Antibody Fv mutations against a Nocardiaceae 2Fe-2S protein

The target is a 2Fe-2S iron-sulfur cluster-binding protein from Nocardiaceae: MPIITVLPLGVKIEVEEGKSVFHAAVEAGYRWPTVCQGLGSCRTCYMQVVEGADGFEEPDDWEQEGLEDLENTVGGVHAGVRLACQALVCGEATVRKTGVKPPASGD

The starting Fv, numbered sequentially along each chain, is: VH: QVQLVQSGAEVKKPGASVKVSCKASGYTSDKYWIHWVRQAPGQGLEWMGRISLERGTTKYAPRLQDRVTMTRDTSTSTVYMELSSLRSEDTAVYYCARLLPSRPNYWGQGTTVTVSS VL: DVVMTQSPLSLPVTLGQPASISCKSSQSPIDLGYIATLNWFQQRPGQSPRRLIYEISNRDSGVPDRFSGSGSGTDFTLKISRVEAEDVGVYYCMQGTPFSYTFGQGTRLEIK

The two are predicted to dock like this:
């Protein structure tokens, strides 16, 4: 399984090919900052791909539309920004998303 | 304004191939995909696949992947759908479409393909 | 692949009365591990399909407010609060994923 490294937290998340890093992170108990809980409608799940851009499939229409909307809203959205809930993993990559929290340690 | 214009009607015999064109105009970006959807007489809509205009990447419906080929010509903003080894069941109207999640969708006018012996 | 199942397949309705069409997905978008979009299309006799509803509940531009969509998980509904003669046609739900797009079988709406 591809491994996605998430900065700045520094964790490594195993992601099945053809799935998104957001959904894999949520399954593993991480909290990924988002408003729409991964439904793709809010675009707040966006992340910067730091390394391994070819570890993600080409944006489909849904993701591409979201990236264009994000650029119109935030400005300065450039190559390397992907939507964590929509970008499908096909290889290794390193991404940056501020605010990702580890699973609660409740002993 | 986005417009999708398709080639004219075709009549084919079983075992032949057909190639339908779809010319896109009014696009502000070539990063979007063009989809192909067909509809047999009196039947529902069947998604056939899609092609990225920018990169030519294709995704095909599993039922058709052995017989369908999609290509594009970026200089004319035209995509093509070719279906081989035609059967009478392939008689249908073939649509190209832009199927965006929230932005306007556009459909071509449809191309009737009739397969008869 | 995701399978979309519509009911009813045939829907005769009296003018001015409500209509309701169900669409069930074989898999939840969350369980798929990627985004899936849910749309509703209308195809009037002799015309290309047109989208009515995107992202479950949002009306497309120019779509009358008597059309509404709802649902969650695997169960989705299109409602027409008061059927008009121009609403005759076939209605399709569609779920799009990064790998494939799947239409329901269609619901033929007719005035009885």

All structures and changes in binding are computed predictions, not measurements.

Step 1 introduces light-chain Y101N, and predicted binding is far weaker. The tyrosine only grazes target D61, yet with asparagine the complex cannot be modelled reliably. So slight a contact does not explain the loss, although the ring may support the surrounding loops. The starting Fv remains the template.

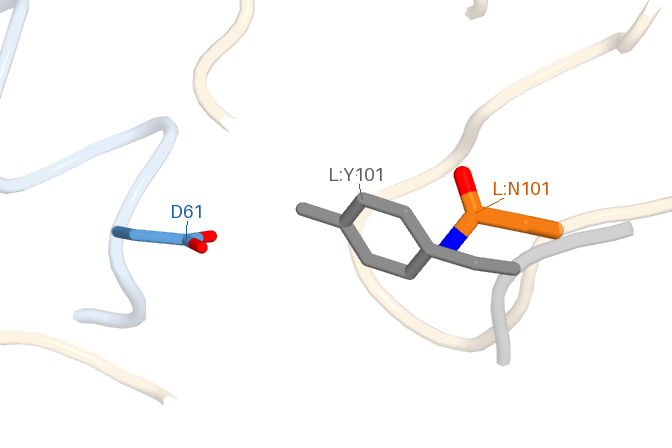
Light-chain Y101N beside target D61, with the old side chain gray, the new one orange and target residues blue. Here and below, any dashes link polar atoms that lie close in one sampled model; the description keeps to bonds found in a majority of the models.

Step 2 combines heavy-chain S52H and R55Q with light-chain G33D, and predicted binding is again much weaker. In the template, heavy-chain S52 hydrogen-bonds to target E58, heavy-chain R55 lies against that glutamate, and light-chain G33 skims target K19, S20 and H23. The variant has no dependable pose, and no single mutation can be blamed.

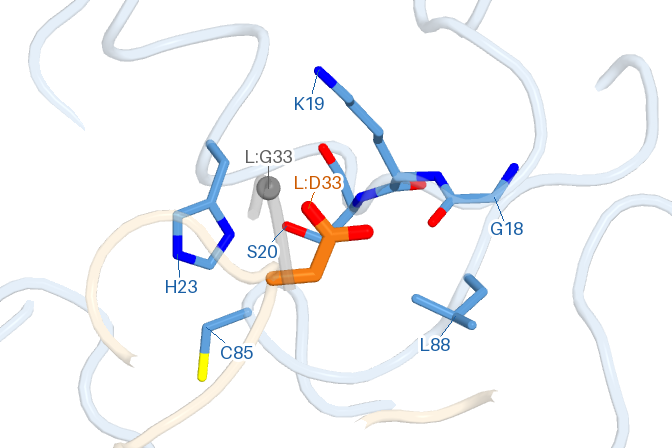
Light-chain G33D, laid onto the earlier design's pose, near target K19, S20 and H23.

In step 3, light-chain G33R strengthens predicted binding. Where glycine offered no side chain, arginine rests on target H23 and forms a salt bridge with target E27, so its reach and charge may both help. Elsewhere, heavy-chain R50 and R55 gain salt bridges to target D61 and E58, respectively, while heavy-chain Y32 loses contact with target Q64 and E68. This variant becomes the template.

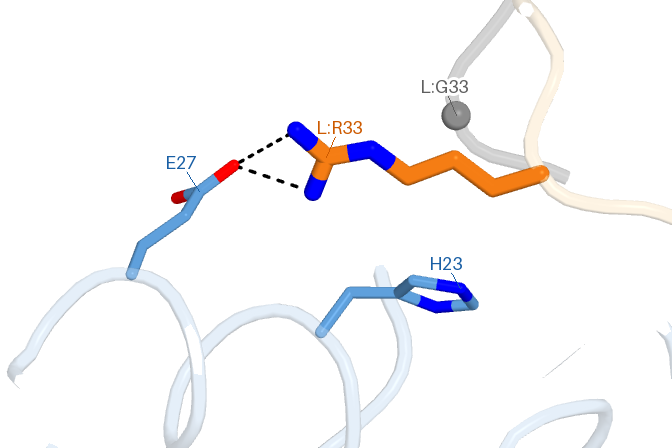
Light-chain G33R with target H23 and E27, the old binder laid onto the new pose.

Step 4 joins heavy-chain S102T to light-chain I35P and F99H, giving stronger predicted binding. Threonine preserves serine's hydrogen bonds to target E65. Proline keeps the contact with target W62, adds target L39 and may stiffen its loop, whereas histidine meets target L88 more lightly than phenylalanine did. Heavy-chain R103 gains a backbone hydrogen bond to target E65, and heavy-chain R50 loses its salt bridge. The contributions cannot be separated, and all three mutations enter the template.

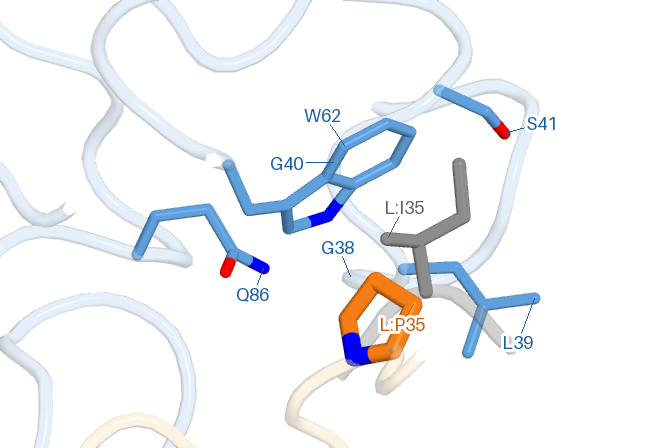
Light-chain I35P among target residues including L39, W62 and Q86.

With heavy-chain R55N and P101Y in step 5, predicted binding is essentially unchanged. Asparagine replaces the salt bridge to target E58 with a hydrogen bond. Tyrosine covers target D61, W62 and E65 as proline did, and its backbone bonds to target E65 while that of heavy-chain R103 lets go. These exchanges may offset each other, and the template is kept.

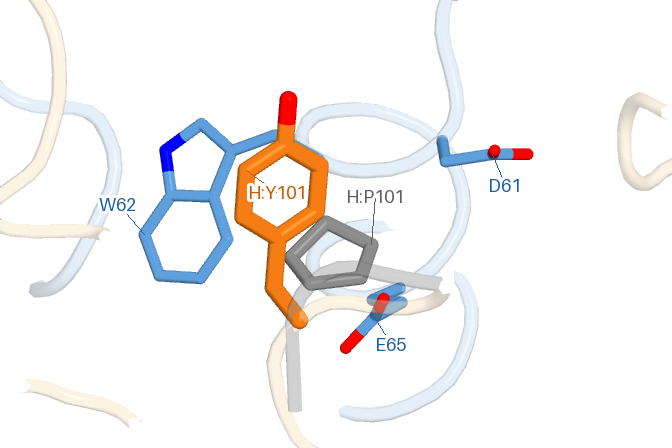
Heavy-chain P101Y with target D61, W62 and E65.

Step 6, light-chain L32D, also leaves predicted binding about level. Leucine has no stable partner, whereas aspartate lies against target H23 and bonds to it through the backbone. Light-chain R33 also reaches target Q86 and L88, but heavy-chain K59 loses its salt bridge to target E57. The mutation is not retained.

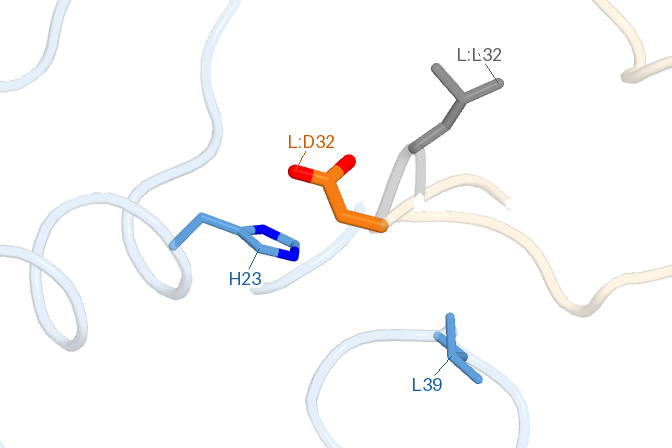
Light-chain L32D with target H23 and L39.

Step 7 brings together heavy-chain L100T and P101Y and light-chain R33Y, with little change in predicted binding. Threonine gives up leucine's contact with target D61, and heavy-chain Y101 still covers target D61 and W62. Light-chain Y33 stays on target H23, trading the salt bridge with target E27 for a backbone hydrogen bond to target Q86. New bonds from heavy-chain R50 and light-chain Y101 to target D61 may help compensate. The template stands.

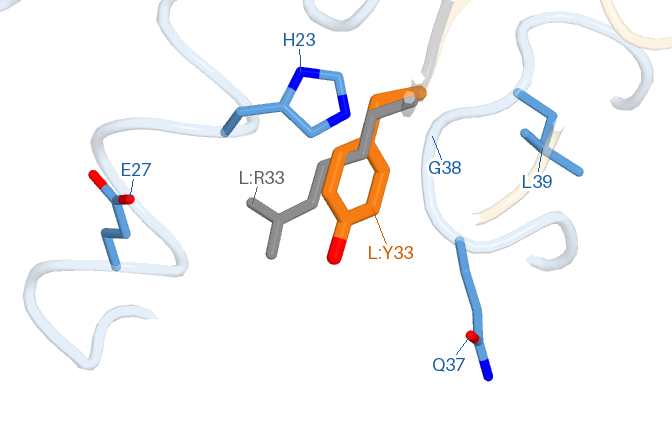
Light-chain R33Y near target H23, E27 and L39.

Heavy-chain P101E, in step 8, weakens predicted binding. Glutamate keeps proline's contact with target W62 but no longer nestles against target D61 and E65. Its backbone bonds to target E65 in place of heavy-chain R103, but the tolerated tyrosine variants share that exchange. Likelier causes are the reduced packing and a negative charge among the target's carboxylates.

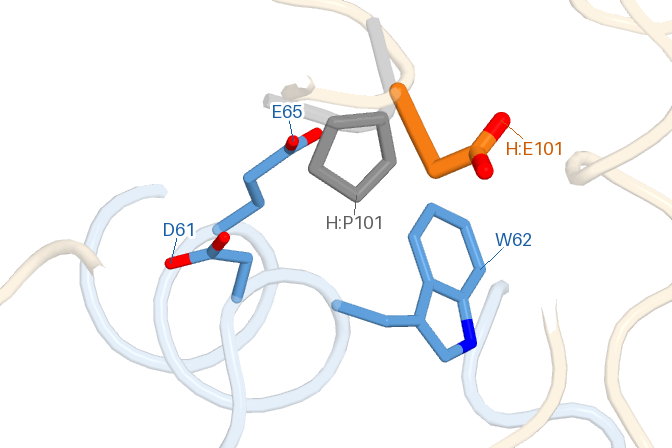
Heavy-chain P101E with target D61, W62 and E65.

Step 9 combines heavy-chain T102N with light-chain R33S and Y34T, and predicted binding is far weaker. Asparagine maintains the hydrogen bonds to target E65. Serine, however, loses the salt bridge to target E27 and scarcely reaches target H23, while threonine lacks tyrosine's faint contact with target Q86. Shrinking these adjacent light-chain residues is a plausible cause, though this step does not isolate it.

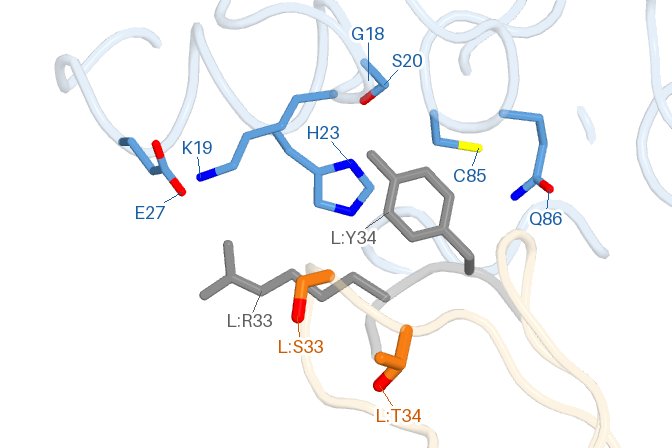
Light-chain R33S and Y34T near target H23, E27 and Q86.

Step 10 makes light-chain Y34Q alone, which yields weaker predicted binding. A glancing contact with target Q86 gives way to an equally slight one with target H23. These contacts explain little; the aromatic ring may instead help shape its loop.

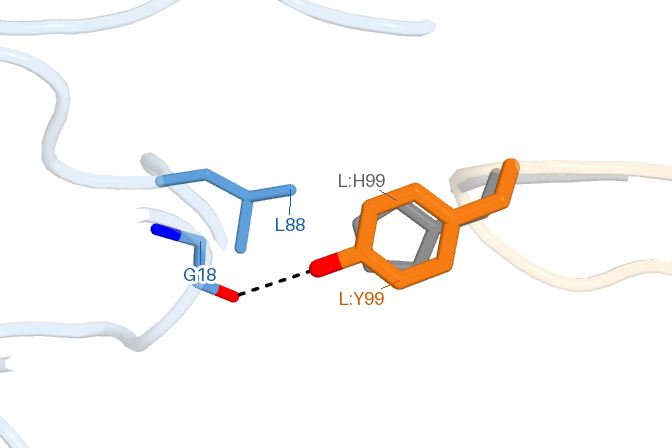
Light-chain H99Y with target G18 and L88.

The remaining comparison at this point concerns a different pair of positions, and the order above needs a correction: light-chain Y34Q is step 11. Step 10 itself pairs light-chain I30L with H99Y, and predicted binding stays about the same. Leucine contacts target L39 as isoleucine did. Tyrosine sits more fully on target L88 than histidine and hydrogen-bonds to the backbone of target G18, without evident benefit. Neither step alters the template.

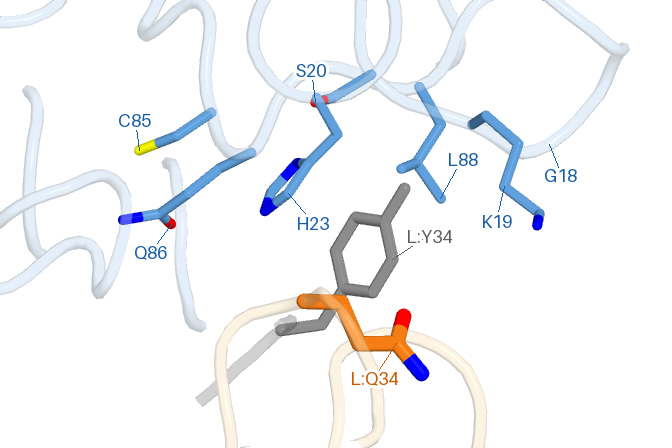
Light-chain Y34Q near target H23, Q86 and L88.

In step 12, heavy-chain W33K makes no appreciable difference to predicted binding. Lysine loses tryptophan's contact with target D60 but retains those with target E58, D61 and the P59 backbone, and adds a salt bridge to target E58. Charge pairing on this acidic stretch may make up for the missing ring. The template keeps tryptophan.

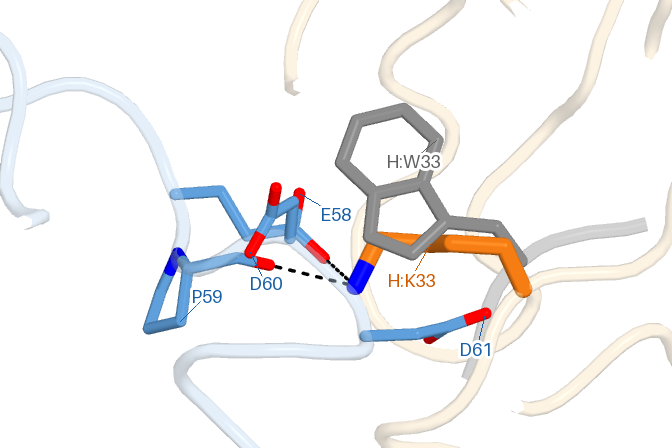
Heavy-chain W33K with target E58, P59, D60 and D61.

Step 13 introduces heavy-chain L100H, and predicted binding weakens. Both residues lie against target D61, so the contacts do not account for the result. Since the smaller, polar threonine is tolerated in step 7, albeit with other mutations, histidine's shape may matter more than its polarity.

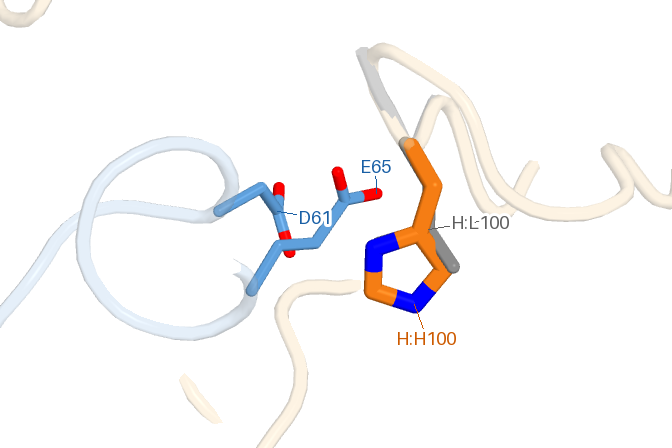
Heavy-chain L100H with target D61 and E65.

Step 14 pairs heavy-chain R55Y with light-chain L32Y, and predicted binding is stronger. Heavy-chain Y55 stays against target E58 without arginine's salt bridge, and light-chain Y32 settles on target H23, where leucine had no lasting contact. Heavy-chain Y32 gains contacts with target D61, Q64 and E65, and heavy-chain E54 no longer sits near the like-charged target E58. Broader packing and less repulsion may outweigh the lost bonds, which include heavy-chain W33 to target P59 and heavy-chain K59 to target E57. Both mutations join the template, their separate effects unresolved.

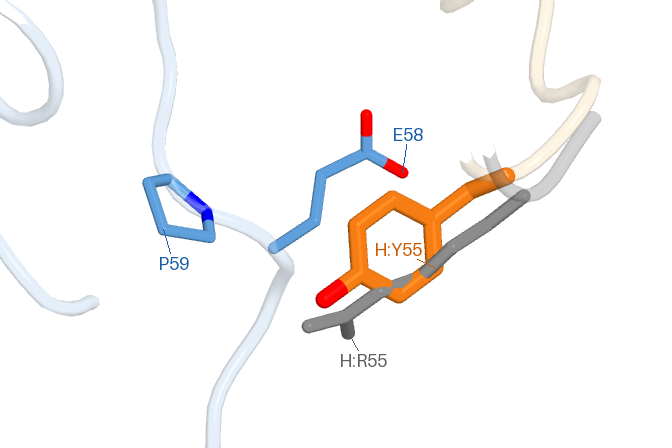
Heavy-chain R55Y with target E58 and P59.

With heavy-chain K31L and Y55H and light-chain Y34R in step 15, predicted binding becomes much weaker. Leucine loses lysine's contact with target Q64, while histidine stays on target E58. In this template, light-chain Y34 hydrogen-bonds to target D60 and lies against target W62. Arginine keeps both partners, now with a salt bridge to the aspartate, and also bonds to target Q86. Heavy-chain Y32, however, loses its hold on target D61, E65 and E68, which may contribute to a decline that cannot be assigned to one mutation.

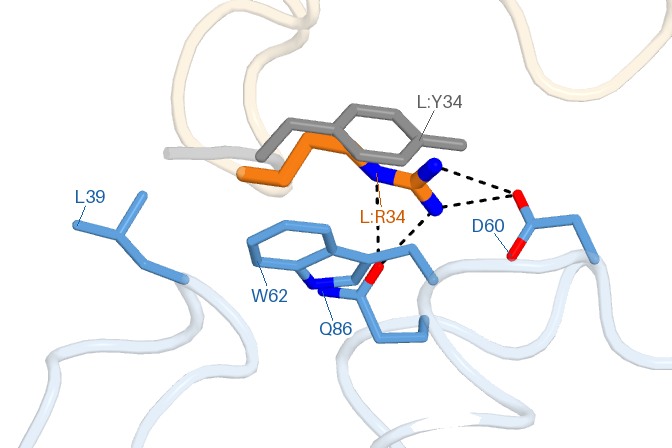
Light-chain Y34R with target L39, D60, W62 and Q86.

Step 16, heavy-chain Y32F with W33Y, leaves predicted binding much as it was. Phenylalanine cannot make tyrosine's hydrogen bond to target E68 but covers the same residues. Heavy-chain Y33 retains target D60 and D61 while losing target E58, to which heavy-chain S52 also ceases to bond. Aromatic coverage may matter more here than these particular hydrogen bonds. The template is unchanged.

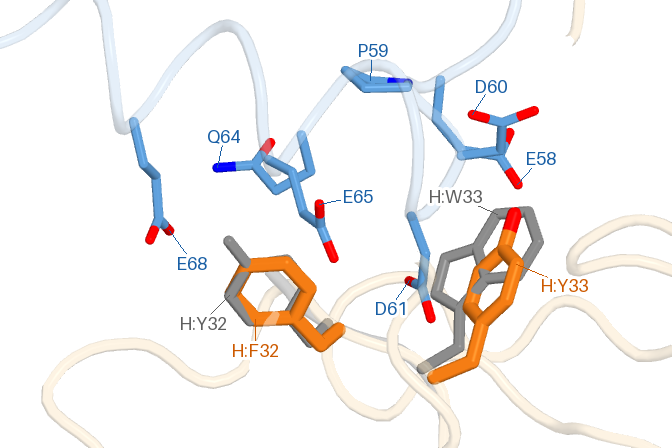
Heavy-chain Y32F and W33Y near target E58, D60, D61, Q64, E65 and E68.

The best design is the template from step 14, carrying heavy-chain R55Y and S102T and light-chain L32Y, G33R, I35P and F99H. Its interface is modelled with confidence, and its predicted binding is far stronger than that of the starting Fv. Its sequence is: VH: QVQLVQSGAEVKKPGASVKVSCKASGYTSDKYWIHWVRQAPGQGLEWMGRISLEYGTTKYAPRLQDRVTMTRDTSTSTVYMELSSLRSEDTAVYYCARLLPTRPNYWGQGTTVTVSS VL: DVVMTQSPLSLPVTLGQPASISCKSSQSPIDYRYPATLNWFQQRPGQSPRRLIYEISNRDSGVPDRFSGSGSGTDFTLKISRVEAEDVGVYYCMQGTPHSYTFGQGTRLEIK

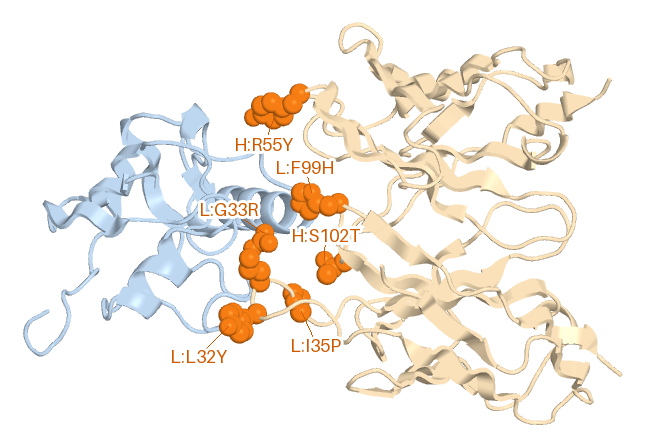
The whole final complex, with the target pale blue, the binder pale orange and side chains that differ from the start as orange spheres.

The predictions favor a heavy chain that covers the target's acidic stretch from E58 to D69 with both packing and polar contacts. Heavy-chain Y32, W33 and Y55 supply aromatic surfaces, although lysine also serves at position 33. Heavy-chain L100 and P101 provide uncharged contact around target D61 and W62. Small hydroxyl residues at heavy-chain 52 and 57 bond to target E58, and another at 102 bonds to target E65, while heavy-chain R103 pairs with target E68 and D69. In the light chain, the predictions favor large side chains at 32 and 33 against target H23, with tyrosine at 34 and proline at 35 against target W62.

They disfavor glutamate at heavy-chain 101, histidine at heavy-chain 100, and amide side chains in place of light-chain Y34 or Y101, even where those tyrosines make little direct contact. An added hydrogen bond or salt bridge does not by itself ensure stronger predicted binding.